The target is the sulfur carrier protein FdhD: MPYATVEVARCEGGGGDMALAFDDVAEEVPVALEYNGISHAVMLATPADLEDFAVGFSLTEGIVANARDVFEIDTQVGGQGIAVQLRIAGDAFARMKTRRRAMTGRTGCGLCGVESLSQVARMPAPVASTARFDGASLHAGFAELQQRQALLRHTGATHAAGWLRADGTVAFVREDVGRHNALDKLIGALARSGEPVADGAALVTSRASYEMVLKAASAGIGILAAVSGPTAMAVRLAEQAGVTLAGFVRPGRHVVYTHSARLLPPRC

The starting design is a 79-residue minibinder: GVTLKELSLLFKGFAMAEEGYGEALSSVLVNFDIEITAFELLKIYAYFMENRDEIKELYKKGLSDDEEILREISKKIFN

Folding the sequences together gives this model.
Amino acid sequence: MPYATVEVARCEGGGGDMALAFDDVAEEVPVALEYNGISHAVMLATPADLEDFAVGFSLTEGIVANARDVFEIDTQVGGQGIAVQLRIAGDAFARMKTRRRAMTGRTGCGLCGVESLSQVARMPAPVASTARFDGASLHAGFAELQQRQALLRHTGATHAAGWLRADGTVAFVREDVGRHNALDKLIGALARSGEPVADGAALVTSRASYEMVLKAASAGIGILAAVSGPTAMAVRLAEQAGVTLAGFVRPGRHVVYTHSARLLPPRC
Amino acid sequence: GVTLKELSLLFKGFAMAEEGYGEALSSVLVNFDIEITAFELLKIYAYFMENRDEIKELYKKGLSDDEEILREISKKIFN
């Protein structure tokens, strides 16, 4: 189950009184990604759409250049979490192992300040998106995304990513406790279905962090639109990578930070 | 198998990466070339989560690389 029911104490009105109740909370389980028998990562994720997650993660982290290099995915539920075992092309696996060794001596003593070492060496090619939407299509897309968030309705505590197609419909809604995981699930779903990415937009119900922009650009996504504002670092990356970055998307309004031509006003 | 040195490095990674757990762990696995199966990793992670305060205390006391302590922990994880 992607959520669990727990007993809670509700406090209302600021009076300090508490009542016993039940609430649904999103599941967060360790998910380990293993490539050709060797683990690469473990992260806390909502246990749904894990094959999409694995493909998307592999693409956005540069482990594979194309989804076709993922030959098999096997999901094994254990007592301590979920193992997602991928079989990938031998040359992709060899590059993954070589990249690991090249970084071994850089940290010295530990993990503080290492969050970007593998990603410092990787800049995405500028995206070649042909996507264009007016504001009305963007706002309608977000309304549909929010309506289709099944886990948010149960828990109130998940992030979602959805795909706005060129025809204005929303496809592939994915949810996770982690915003980066939700986007990876979306990207994996797009890649596994063969959905063209050059003329659509990724809609996210979270903030557009630097990592979110990096993941979108790595997948060739030219429009990333978010409910919250981005950081300055995310804006600079979006500008460099050719990503149209929109934030504060609300009914009837939004802010465009970069490459605004892709999100044109309806007229004037 | 997982070496005692690798076990110590994984615990260090877990202890340092509270909110960004997945990113910190990926960095440990990559930077120290740790070759471990998903099920081995999940067993170590489960032990850490159940014993995180004790393990963090070992780092504060400078005992995180003590081979006798790590050997005892390894036995508990892998039997």

The site spans strands and helices of FdhD. Binder helix 3 lies on target Pro30, Ala32, Val42 and Ala83, and the loop before it pairs backbones with target Ser39. Binder helix 2 reaches target His40, Arg100 and Thr104. All structures and outcomes here are computed rather than measured, so real binding may differ.

## Mutant 1

Binder Asn31 hydrogen-bonds through its backbone to target Thr104, while binder Phe39 and Leu42 both touch target Ala83. What does N31D+F39H+L42F do?

Predicted binding is essentially unchanged, and the starting design remains the current lead. Binder Asp31 only grazes the target and His39 loses steady contact, but Phe42 keeps most of leucine's partners, suggesting room for a ring.

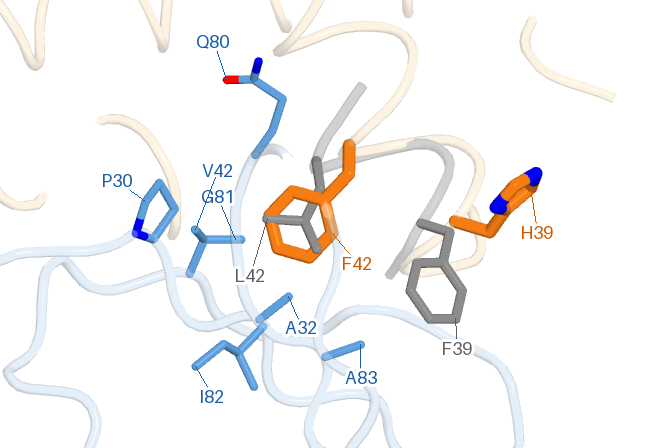
L42F and F39H near target Pro30, Ala32 and Ala83, with old side chains gray, new ones orange and target residues blue. The close-ups each come from a single predicted structure, whose polar contacts are dashed; the discussion ignores those that don't recur across predictions.

## Mutant 2

Binder Leu25 rests on target Val42, Leu29 on target His40, and Ala38 on target Glu34 and Ala83. How does L25P+L29F+A38E fare?

Computed binding goes down sharply, with no reliable placement of the binder. Proline may disrupt helix 2, and the new glutamate may crowd or repel target Glu34.

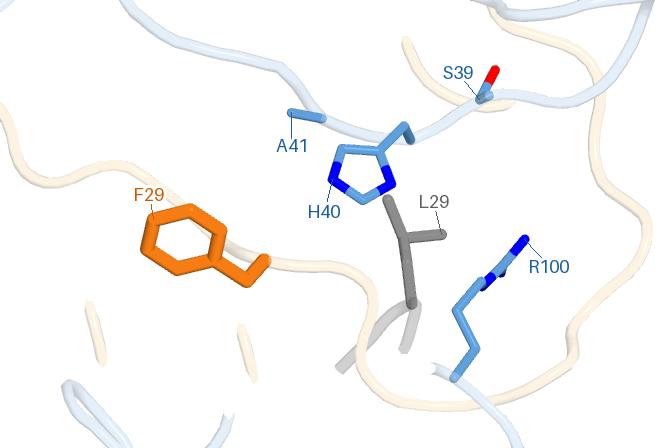
L29F laid onto the earlier pose, near target His40 and Arg100.

## Mutant 3

Binder Glu23 sits near the like-charged target Glu211, Val30 touches target Arg100 and Met103, and Ile34's backbone bonds to that arginine. What follows from E23D+V30A+I34Y?

Predicted binding is reduced, and the pose becomes uncertain. Alanine may give up useful packing or tyrosine may crowd the loop, while aspartate keeps the negative charge.

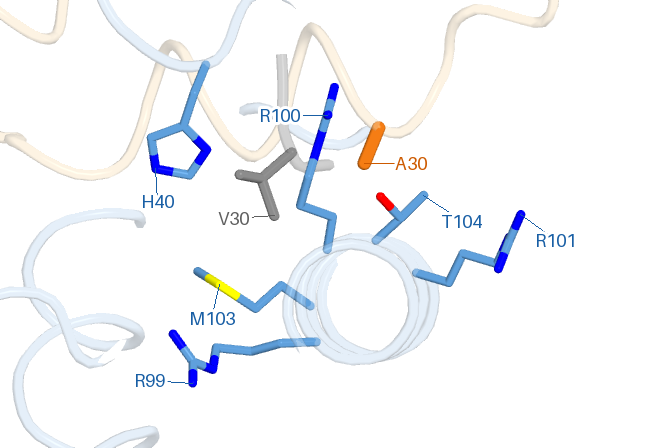
V30A beside target His40, Arg100 and Met103.

## Mutant 4

What about V28H+A38N+L41W, where binder Val28 meets target Leu111, Ala38 meets target Glu34 and Ala83, and Leu41 meets target Val42?

The combination is computed to be unfavorable and yields no dependable pose. All three side chains grow, so crowding is a plausible cause.

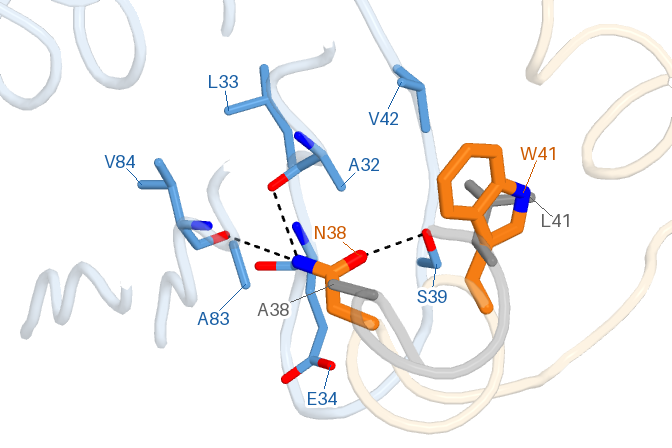
A38N and L41W near target Glu34, Ser39 and Val42.

## Mutant 5

Binder Phe39 lies against target Gln76 and Ala83, whereas binder Glu6 and Leu63 have no steady target partner. Where does E6D+F39K+L63E take the design?

Predicted binding is improved, and this becomes the current lead. Binder Lys39 merely brushes target Gln76, Val30 gains target His40, and Tyr45 loses target Leu44. Those last two shifts also occur in mutant 1, so contacts explain little. Replacing exposed hydrophobic groups with charged ones may suit the binder's surface.

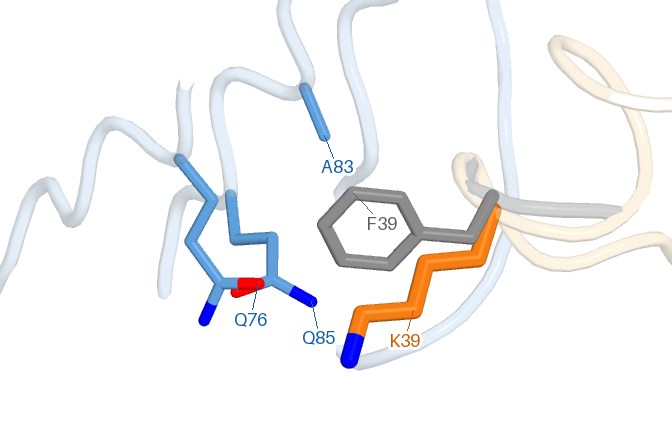
F39K near target Gln76, Ala83 and Gln85.

## Mutant 6

Binder Ser26 hydrogen-bonds to the backbone of target Val42, Phe32 covers target Gly110, and Ala38 sits against target Glu34 and Ala83. What happens with S26D+F32L+A38L?

Predicted binding is greatly reduced, and no trustworthy pose emerges. Aspartate cannot donate a hydrogen bond as serine can, and leucine may be too bulky at position 38.

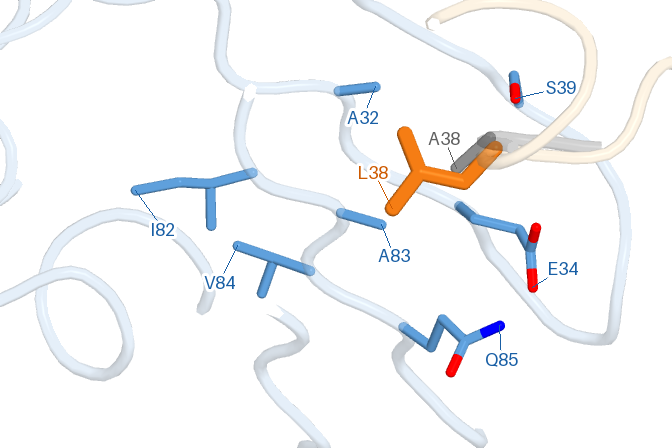
A38L laid onto the earlier pose, near target Glu34, Ser39 and Ala83.

## Mutant 7

Binder Leu29 touches target Ala41 and Phe32 touches target Gly110, while binder Lys5 lacks steady contact. How does the interface respond to K5E+L29N+F32E?

Computed binding goes down, and the pose shifts. Binder Asn29 now meets target Cys112, and Glu32 meets target Arg100 and Arg101, but helix 2 loses contacts with target Ala41, Val42 and Thr104. The two hydrophobic residues may help keep that helix seated.

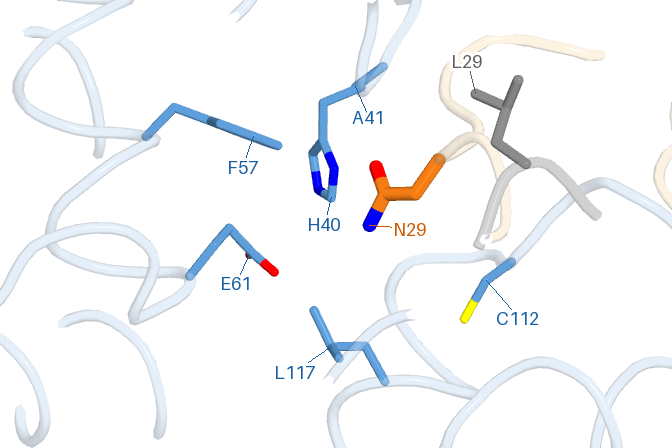
L29N near target Ala41 and Cys112, with the old binder laid onto the new pose.

## Mutant 8

Binder Met16 contacts target Leu111, Ile34's backbone bonds to target Arg100, and Ala38's bonds to target Glu34 and Ser39. What comes of M16V+I34E+A38L?

This set is computed to be strongly unfavorable, leaving the pose unresolved. Every mutant enlarging binder Ala38 has lost ground, which suggests a tight space, although none changes it alone.

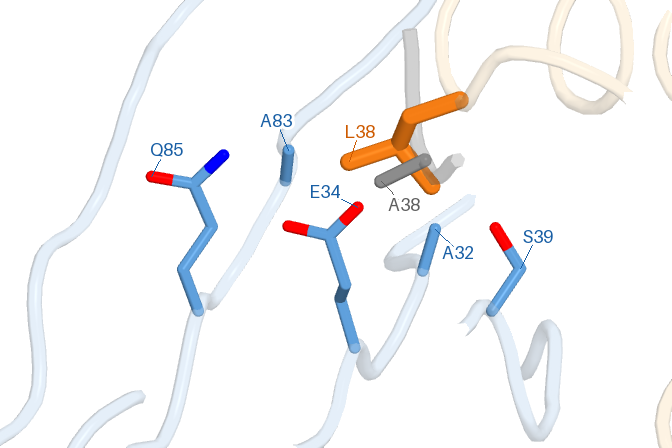
A38L among target Glu34, Ser39 and Ala83.

## Mutant 9

Binder Phe11, in helix 1, makes no steady contact with the target. What does F11M do?

Computed binding goes up substantially, making this the current lead. Met11 also stays off the target, while binder Phe32 gains target Val114 and binder Glu35 loses its salt bridge to target Lys97. The effect appears indirect: flexible methionine may let the helices settle differently.

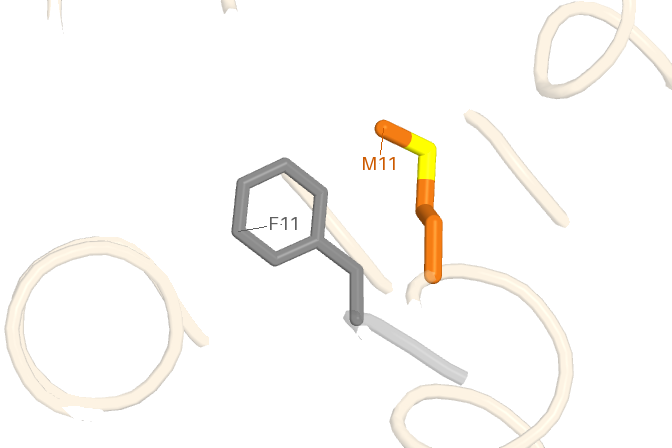
F11M, with no target residue close enough to draw.

## Mutant 10

Binder Asp6, Arg52 and Glu63 all lack steady target contacts. How does D6E+R52K+E63L, which restores two starting residues, compare?

Predicted binding is reduced by a wide margin. The new residues also stay off the target. Binder Met16 and Phe32 lose target Val114, though contacts form elsewhere. Asp6 or Glu63 may support the fold, but R52K could also be responsible.

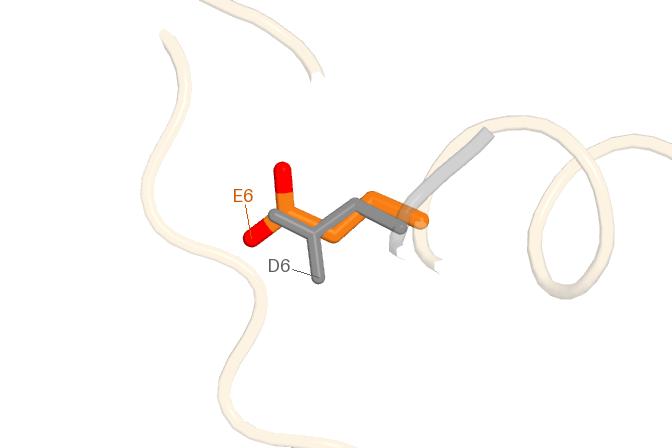
D6E, with no target residue near enough to show.

## Mutant 11

Binder Leu9 grazes target Leu111, Phe32 covers target Gly110 and Val114, and Tyr45 lies on target Pro30 and Val42. What is the effect of L9I+F32N+Y45I?

Computed binding holds about level, and the current lead stays. Binder Asn32 hydrogen-bonds to the backbone of target Cys109, Ile45 keeps target Val42, and Tyr21 gains target Leu44. The new contacts may offset the lost aromatic packing.

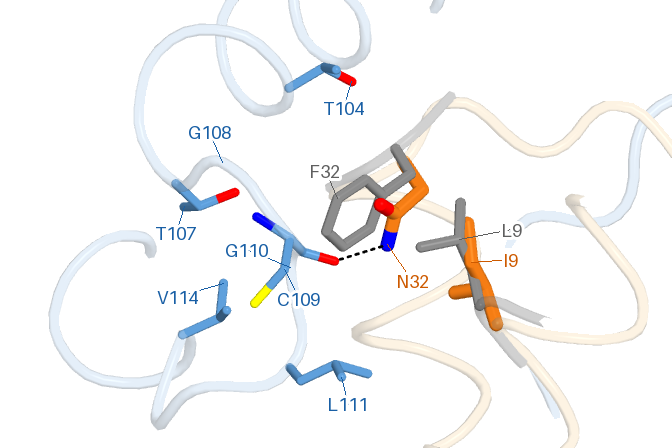
F32N and L9I near target Cys109, Leu111 and Val114.

## Mutant 12

Binder Gly22 skims target Val42, Leu41 presses on target Ser39 and Val42, and binder Lys5 has no steady partner. How does K5E+G22D+L41K turn out?

Computed binding goes down steeply, and the binder cannot be placed with confidence. Two new charges beside the nonpolar target Val42 are probably costly to bury.

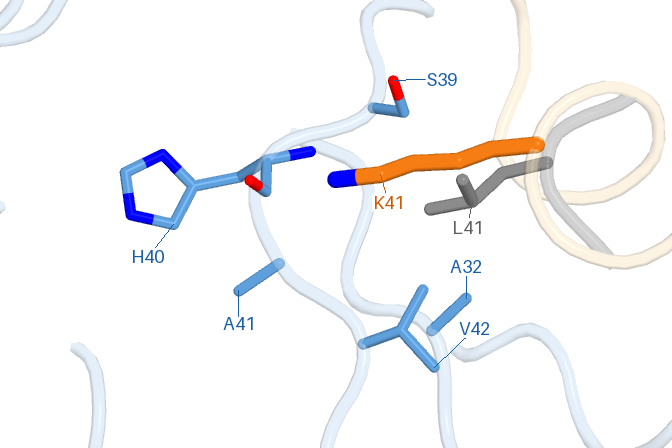
L41K beside target Ser39 and Val42.

## Mutant 13

Binder Ala46 touches target Gln80. What does adding a hydroxyl through A46S bring?

Predicted binding is about unchanged, so alanine stays. Serine keeps the same contact, suggesting that either small side chain fits.

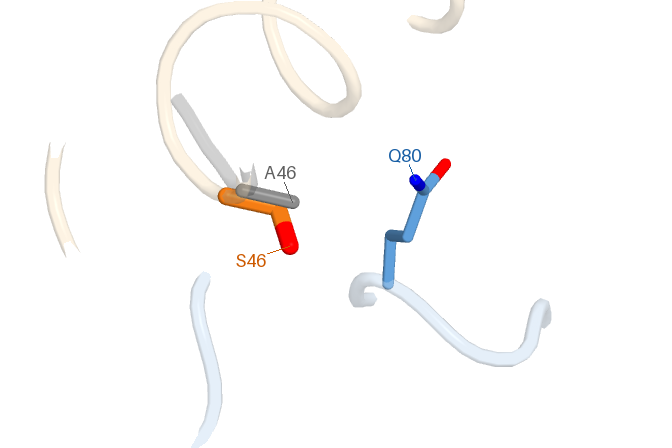
A46S beside target Gln80.

## Mutant 14

In the current lead, binder Lys39, Met49 and Ser64 have no steady target partners. What results from K39P+M49R+S64A?

The set is computed to be roughly neutral and is not kept. Binder Pro39 lightly touches target Glu34, Ala83 and Gln85, and binder Arg49 brushes target Pro30. Proline is probably tolerated because it sits in the first turn of helix 3.

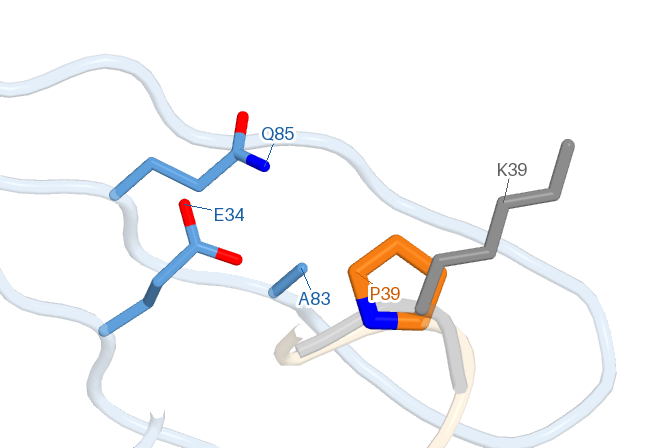
K39P near target Glu34, Ala83 and Gln85.

## Mutant 15

Binder Val30 leans on target His40. What does V30H change?

Predicted binding is greatly reduced. Yet binder His30 hydrogen-bonds to the backbone of target His40 and contacts target Arg100, so the contacts do not explain the drop. Burying a larger, polar ring may cost more than the bond repays.

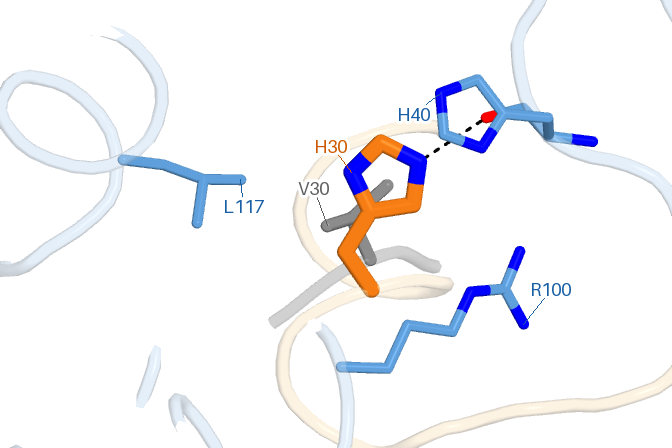
V30H near target His40, Arg100 and Leu117.

## What the predictions favor

The best design is mutant 9, carrying E6D+F11M+F39K+L63E, with a confidently modelled interface and predicted binding far above the start: GVTLKDLSLLMKGFAMAEEGYGEALSSVLVNFDIEITAKELLKIYAYFMENRDEIKELYKKGESDDEEILREISKKIFN

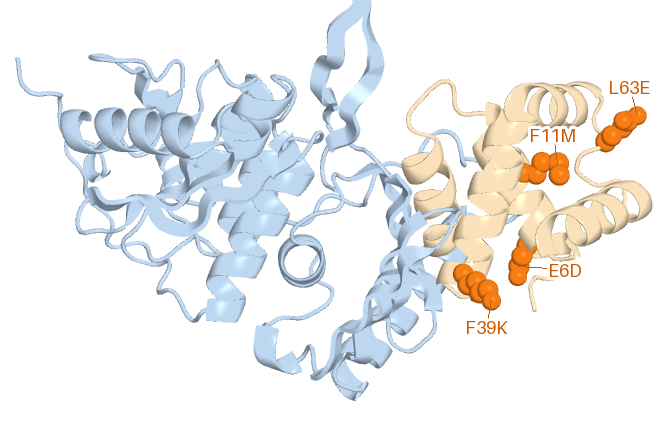
The final complex, with the target pale blue, the binder pale orange and side chains that differ from the start as orange spheres.

The predictions favor a binder whose backbone at positions 36 to 38 hydrogen-bonds to target Ser39, with further bonds from binder Ser26 to target Val42, Leu29 and Ile34 to target Arg100, and Asn31 to target Thr104. Around these, they favor nonpolar binder side chains: compact valine at 30, small alanine at 38, leucine at 29 and 41, and leucine or phenylalanine at 42. Of these positions, only 30 is tested alone.

Binder positions 39, 45 and 46 appear more permissive, and 32 accepts phenylalanine or, alongside other substitutions, asparagine. Away from the interface, the predictions favor binder Met11 and, less certainly, Asp6 and Glu63. They disfavor histidine at 30 and, judging from combined substitutions, bulk at 38, proline within helix 2, and charges facing target Val42.